The surface this binder covered, on a 4'-phosphopantetheinyl transferase superfamily protein from Fontibacillus, was a patch of helices, loops and strands. It combined aromatic and aliphatic side chains with a scattering of charged ones, most of them positive.

Target sequence: MLVGTSSLTFVEQLPDTIELQHYHFSVQDTSKGIKKSKFRDQFRNVLDLDYARTDHVQHSRSYCGNEAIQITSSTYNLGCDFESVDRFINMSTFFTTESEIHNMQRQIRRSESHVLLTAIWGLKESLSKLLKMPLHEFLAARTLKSHDGGWHIANTQQTVHVYVEYRGSNIIVVTYCERK

The starting minibinder, 64 residues long: MKSIKELEEGLKSPKDKELALKKILEVFDIDEEEKESFEGIIDDPEILKGMLKLANEIYERKYG

Co-folded model of the target and the binder:
Amino acid sequence: MLVGTSSLTFVEQLPDTIELQHYHFSVQDTSKGIKKSKFRDQFRNVLDLDYARTDHVQHSRSYCGNEAIQITSSTYNLGCDFESVDRFINMSTFFTTESEIHNMQRQIRRSESHVLLTAIWGLKESLSKLLKMPLHEFLAARTLKSHDGGWHIANTQQTVHVYVEYRGSNIIVVTYCERK
Amino acid sequence: MKSIKELEEGLKSPKDKELALKKILEVFDIDEEEKESFEGIIDDPEILKGMLKLANEIYERKYG
């Protein structure tokens, strides 16, 4: 595979051909023995059934507490991440740099440290899913580079689009590119 | 949670690295179908160390 370089392009809206579904699941434990992992299996079953009813050929999913998102498309490859901004309050920043923080601040027009960290983490997780590459390649800044001109990704020649949306104290990050 | 020295000693053998990854996945609430993205962390000592430190900080905030 030839190594290519591509830019990230942040967009204000998802294309009409990408559908985003947001799920809320009741966590009321009225019976003994319900575990978080078993409860997550129920989430997965719901998402599987919904996906099976579409004519779409691609999906990406992410879970946050008792909520989940699923994005689907027939025209794009997809990645996503769904995170609480509270996760990174007063946390280590080993996975990012000042350049990445500056670029993210400019792109999403937020200045809160924990929001920026969550968006950067979500971007890297979403890219890992989109490009089918190990997450550590993005955390270690080997594949994703940030500089004054923006963000660049090695190992793809297609423009990668980034969409960020807020749902209360949660952030959704979607990455997508054209199917080959 | 474990000291930094204990964390580093826990990262020296393949078994300890697997246990560290399992703990990271639990603290980050990573679902079974999402694990593929994280599997390579075990092969990157600096990232694994950073992830484990972050997981411990999240754990301490939640349960400390």
């Amino acid at each position: 595979m030839l190594v290519g370089t591509s830019s990230l392009t942040f967009v204000e809206q998802l294309p009409d051909t990408i559908e985003l579904q947001h799920y809320h699941f009741s966590v009321q434990d009225t019976s003994k023995g319900i575990k978080k992992s078993k409860f997550r299996d129920q989430f997965r079953n719901v998402l599987d059934l919904d996906y099976a009813r579409t004519d779409h050929v691609q999906h990406s999913r992410s879970y946050c507490g008792n909520e989940a998102i699923q994005i689907t498309s027939s025209t794009y490859n997809l990645g996503c991440d769904f995170e609480s901004v509270d996760r990174f309050i007063n946390m280590s920043t080993f996975f990012t740099t000042e350049s990445e923080i500056h670029n993210m601040q400019r792109q999403i027009r937020r200045s809160e440290s924990h929001v920026l960290l969550t968006a950067i983490w979500g971007l890297k997780e979403s890219l890992s899913k989109l490009l089918k590459m190990p997450l550590h390649e993005f955390l270690a800044a080997r594949t994703l580079k940030s500089h004054d001109g923006g963000w660049h990704i090695a190992n793809t020649q297609q423009t990668v689009h980034v969409y960020v949306e807020y749902r209360g104290s949660n952030i959704i990050v979607v990455t997508y590119c054209e199917r080959k | 949670m474990k000291s930094i020295k204990e964390l580093e000693e826990g990262l020296k053998s393949p078994k300890d690295k697997e246990l560290a990854l399992k703990k990271i996945l639990e603290v980050f609430d990573i679902d079974e179908e999402e694990k593929e993205s994280f599997e390579g962390i075990i092969d990157d000592p600096e990232i694994l160390k950073g992830m484990l430190k972050l997981a411990n900080e999240i754990y301490e905030r939640k349960y400390g």

All structures and outcomes here were computed, with binding judged from modelled complexes rather than measured. Each design was built from and compared with the parent sequence, meaning the best one so far, and its mutations were kept only if it came out ahead.

The first design carried E33Y, in the binder's third helix, where the glutamate had rested against target R44 and formed a salt bridge with target R61. It underperformed in silico. Tyrosine still lay against R44, but the salt bridge was gone, and losing that charge pairing probably accounted for the decline.

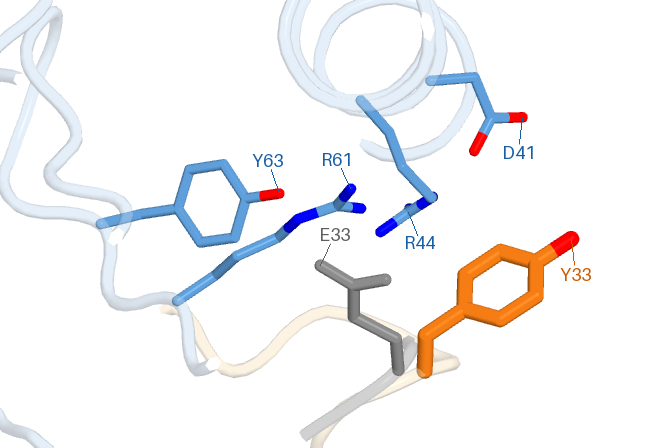
E33Y near target R44 and R61, with the old side chain in gray, the new one in orange and target residues in blue. Dashes in these pictures mark polar contacts in a single prediction; the description keeps to bonds found in a majority of the models.

I58M changed a residue in the fourth helix that touched target R87 and M91. This mutation was predicted to boost binding and entered the parent sequence. Methionine kept both neighbors and also reached target F88, suggesting that a longer, more flexible nonpolar chain fitted this spot better than branched isoleucine.

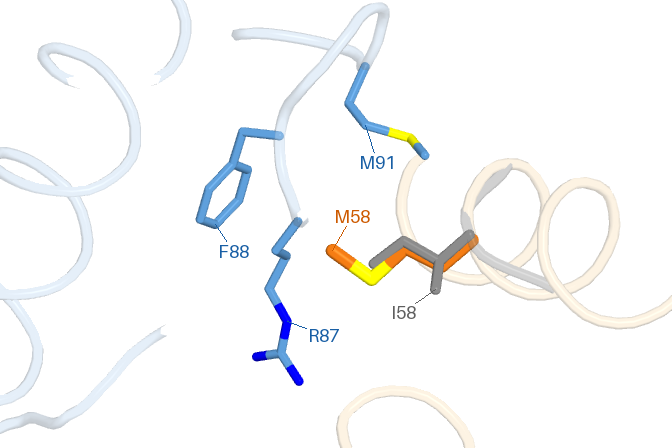
I58M with target R87, F88 and M91.

Next came F28Y, E33K and M51L together. F28, in the second helix, had leaned on target W121 and made a backbone hydrogen bond to R87. E33 had paired with target R61, and M51, in the fourth helix, had sat against target F94 and W121. Predicted binding was sharply reduced. L51 and Y28 retained the nonpolar contacts, but the hydrogen bond disappeared and K33 found no stable partner. A lysine facing arginines was a plausible culprit, though the mutations could not be separated.

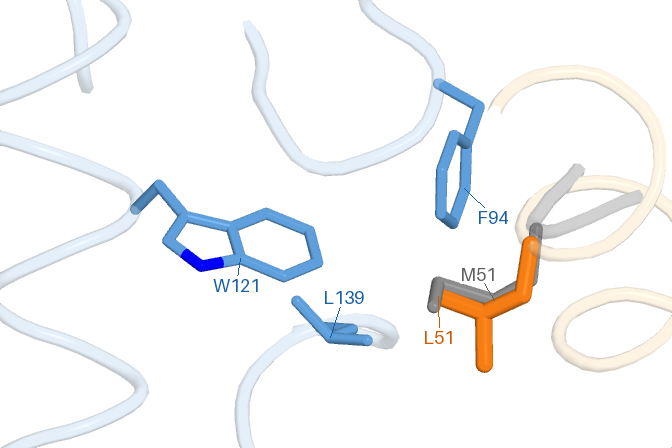
M51L beside target F94, W121 and L139.

Another design combined S3T and I4L, near the N-terminus and without lasting target contacts, with F38Y in the third helix. F38 had nestled against target W121, E125 and L135. The calculation favored this design, and all three mutations were carried forward. Y38 gave up W121 but stayed against E125 and L135, adding a hydrogen bond to E125. A hydroxyl suits a neighboring carboxylate, making this the likeliest source of the gain, although it was never tested alone.

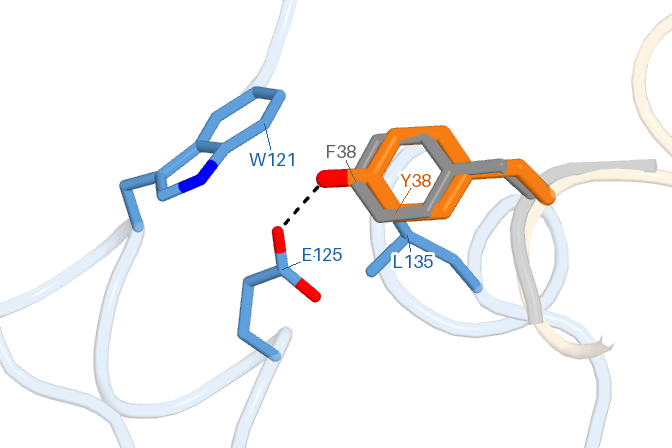
F38Y with target W121, E125 and L135.

I47M, L54E and R61K all fell in the fourth helix. I47 had contacted target F94, H136, L139 and A140, while L54 lay among F88, M91, F94 and W121. The binder's R61 had touched target M91 and hydrogen-bonded to the backbone of D86, R87 and I89. The result was expected to be a much weaker binder, and it could not be placed reliably on the target. Burying a charge at position 54 was probably costly, and lysine may have been unable to reproduce arginine's spread of hydrogen bonds.

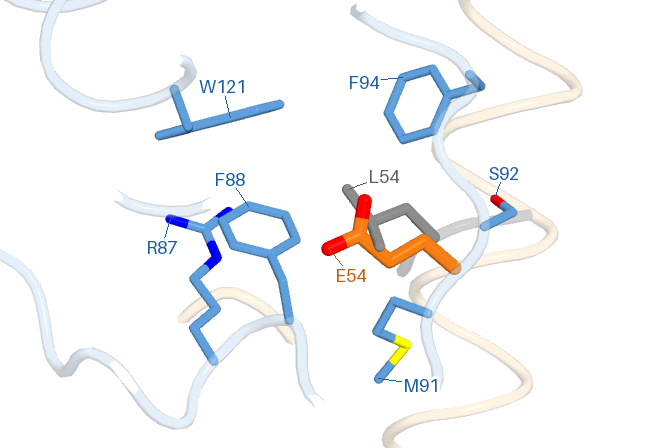
L54E and the target site around F88, M91, F94 and W121.

E26D shortened a side chain in the second helix that had no persistent contact with the target. Predicted binding was essentially unchanged, so the parent sequence stayed. Aspartate found no partner either, as one might expect of a conservative swap outside the interface.

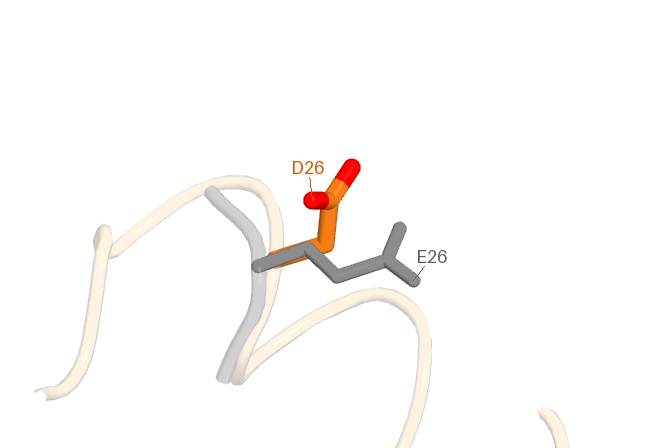
E26D, with no target residue close enough to be drawn.

D29E, E33Q and L54F followed. D29, in a binder loop, had formed salt bridges with target K36 and R40, and E33 with target R44 and R61. L54 occupied the hydrophobic site around F88 and F94. The design underperformed badly in silico. E29 kept the K36 bridge but held R40 only through a backbone hydrogen bond, and binder D31 lost its own bridge to R40. Q33 hydrogen-bonded to R44 without a charge to offer, while F54 no longer reached W121. The thinned network of salt bridges may have mattered, as may the bulkier ring.

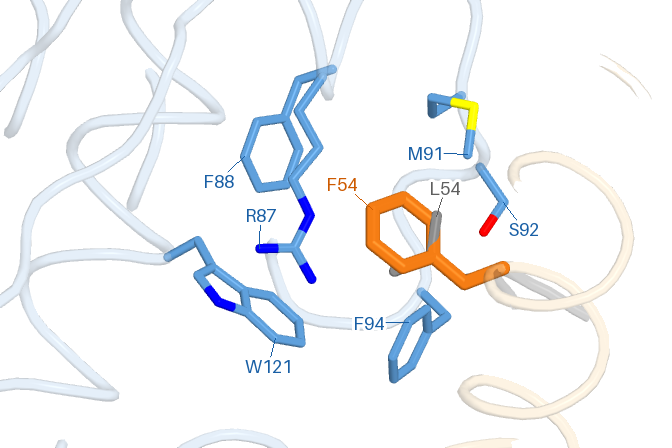
L54F among target F88, M91, F94 and W121.

The next design brought together Y38W, D44L and M58Q. Y38 had hydrogen-bonded to target E125 and touched L135, the loop residue D44 had lain against H136 and paired with R142, and M58 had covered R87, F88 and M91. It was strongly disfavored by the calculation. W38 reached W121 but lost the hydrogen bond, L44 touched H136 and A140 without the salt bridge, and Q58 traded its packing for a hydrogen bond to R87. Each gave up an interaction suited to its surroundings, so the cost may have been shared.

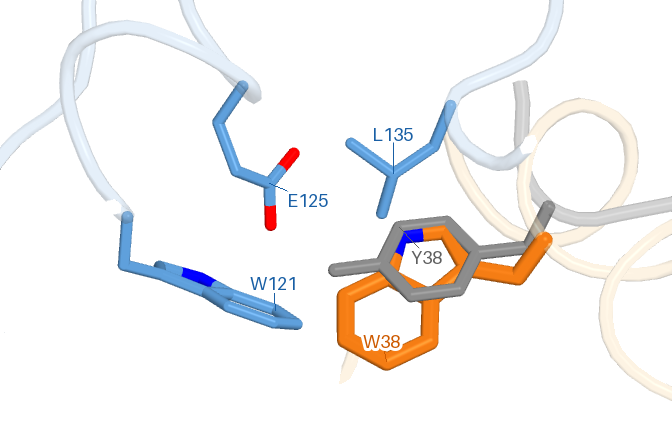
Y38W next to target W121, E125 and L135.

E33Y returned alongside I41N and E57L. E33 had bridged to target R44 and R61, and I41, in the third helix, had only grazed H136. E57, in the fourth, had rested on target M91 and S92 and hydrogen-bonded to the S92 backbone. The combination was predicted to diminish binding greatly, and no trustworthy binding arrangement emerged. E33Y had already been unfavorable alone, and removing the hydrogen bond at position 57 may have compounded the loss.

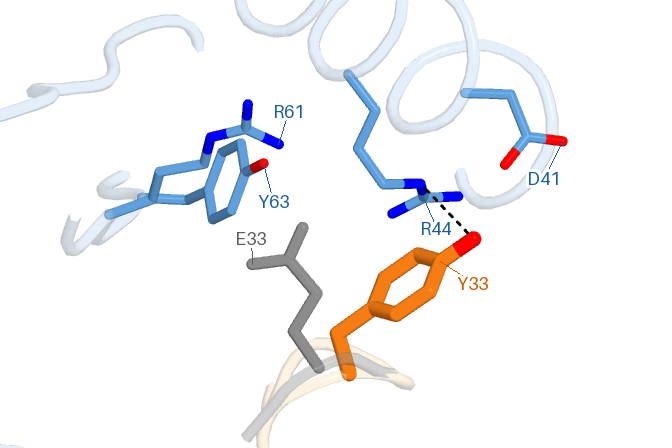
E33Y with target D41, R44, R61 and Y63.

L11I and E39K altered binder positions with no regular target contact, and E34D accompanied them in the third helix. E34 had formed a salt bridge with target K129 but also sat near the negatively charged D81. This design outperformed the parent sequence in silico and replaced it. D34 preserved the K129 bridge without the close approach to D81, while I11 and K39 remained out of contact. Relief of charge repulsion was a reasonable explanation, though the other mutations could have contributed.

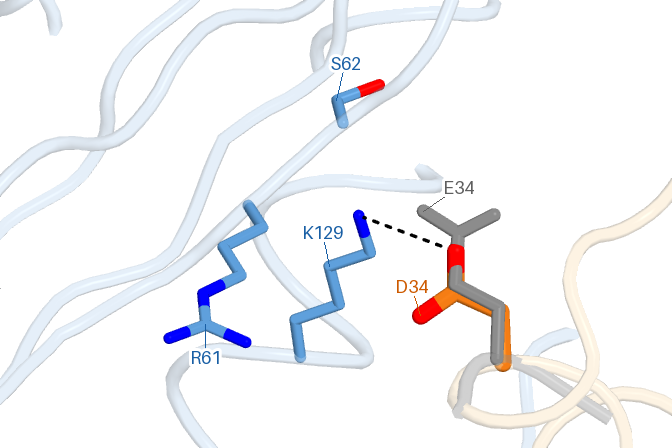
E34D near target R61, S62 and K129.

I41T replaced the isoleucine that just brushed target H136. The calculation showed no real preference, and the mutation was not kept. Threonine made the same glancing contact, suggesting that this side chain contributed little to the interface.

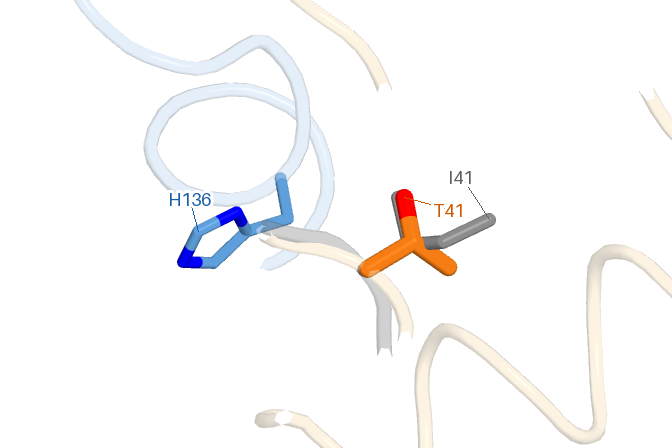
I41T beside target H136.

Y38L, G50E and M58E were then made together. Y38 had engaged target E125 and L135, G50 in the fourth helix had skimmed F94, and M58 had lain across R87, F88 and M91. Predicted binding fell steeply, leaving no dependable model of the complex. Leucine could not hydrogen-bond to E125, and the glutamates would have put charge beside hydrophobic surface, any of which might have unsettled the interface.

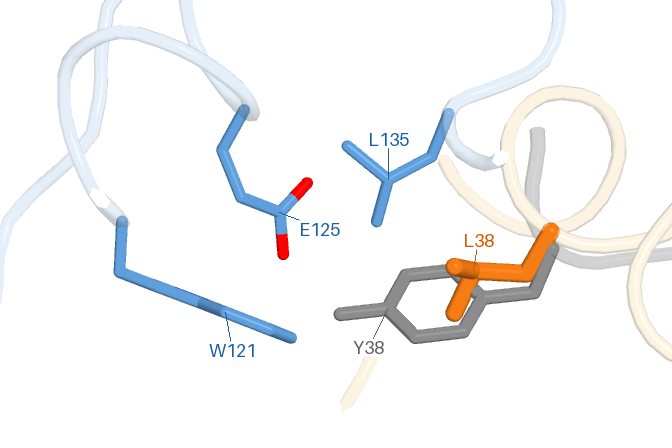
Y38L with target W121, E125 and L135.

F28Y was also tried by itself, at the position that leaned on target W121 and made a backbone hydrogen bond to R87. It performed about as well as the parent sequence in silico and was not adopted. Tyrosine kept both interactions, although binder M51 lost touch with W121 and M58 with F88. This tolerance hinted that E33K or M51L had driven the earlier drop, albeit in a different parent sequence.

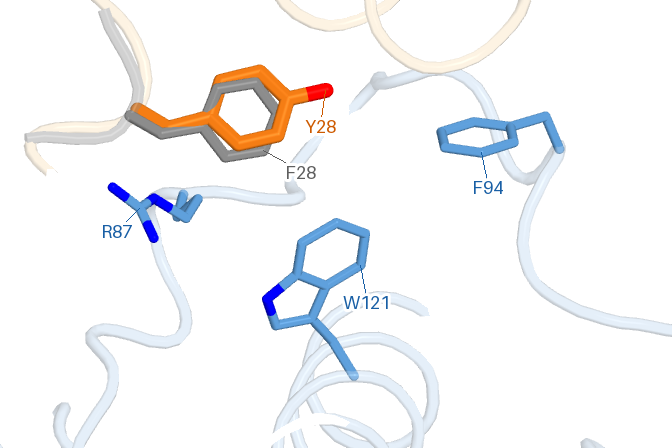
F28Y near target R87, F94 and W121.

E57W put a large ring in place of the glutamate that touched target M91 and S92 and hydrogen-bonded to the S92 backbone. It was expected to be a weaker binder. Tryptophan spread over R87, I89 and M91 but abandoned S92, and binder F28 lost its hydrogen bond to R87. The new packing apparently did not repay the lost polar interactions.

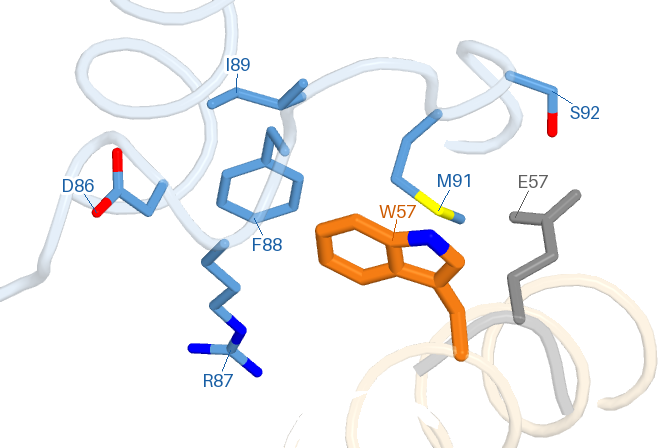
E57W along the target loop that includes R87, I89, M91 and S92.

D29N, I47M and E57L made up another design. D29 had paired with target R40, I47 had contacted H136, L139 and A140, and E57 had held the S92 backbone. The calculation disfavored it. N29 only skirted K36 and R40, L57 touched just M91, and M47 left A140 for F94 and F95 while keeping its other neighbors. Binder D44 also lost its bridge to R142. Again, lost polar interactions seemed the likely cost, with no single mutation clearly responsible.

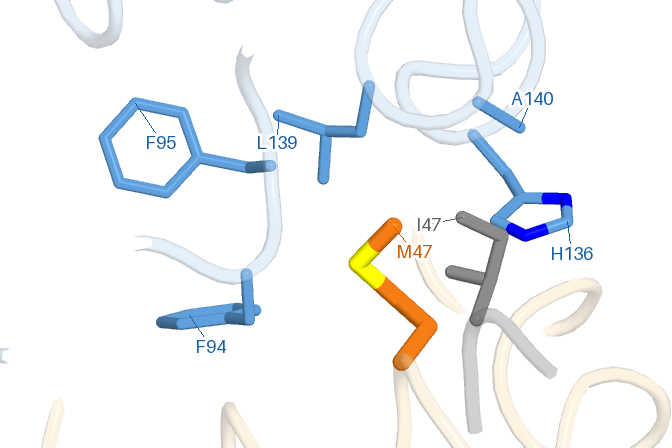
I47M with target F94, F95, H136, L139 and A140.

The best design overall carried S3T, I4L, L11I, E34D, F38Y, E39K and I58M. Its interface was modelled with confidence, and it was predicted to bind far better than the starting sequence.

Its sequence: MKTLKELEEGIKSPKDKELALKKILEVFDIDEEDKESYKGIIDDPEILKGMLKLANEMYERKYG

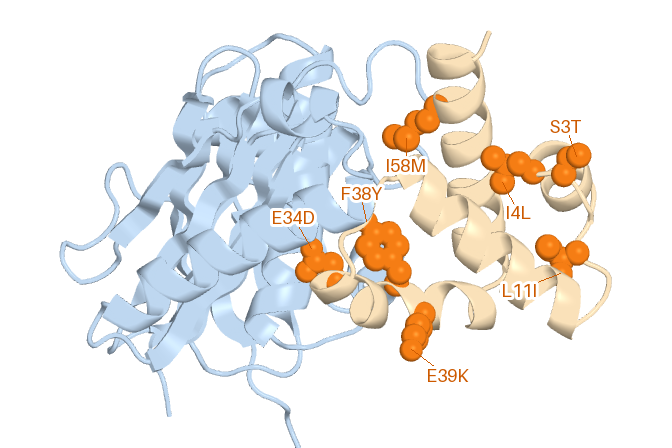
The whole complex, with the target in pale blue, the binder in pale orange and side chains that differ from the start as orange spheres.

The predictions favored a nonpolar center surrounded by well-matched polar groups. Binder F28, I47, M51, L54 and M58 covered the target surface around F88, M91, F94, W121 and L139. Methionine beat isoleucine at 58, and either phenylalanine or tyrosine served at 28. At 38, the preferred design had a tyrosine that could both touch L135 and hydrogen-bond to E125.

Around that center, the calculations favored acidic binder residues facing the target's positive charges: D29 and D31 at R40 and R44, a short D34 at K129, and D44 at R142. Glutamate was also preferred at 33, although its contacts were not steady in the final model. Binder S37, E57 and R61 added hydrogen bonds to the target's backbone, while positions 26 and 41 tolerated the swaps tried. The changes to avoid, on these predictions, were removing the interface acids, trading E57 for a hydrophobic residue and, on the evidence of combined mutations only, putting charge at 50, 54 or 58.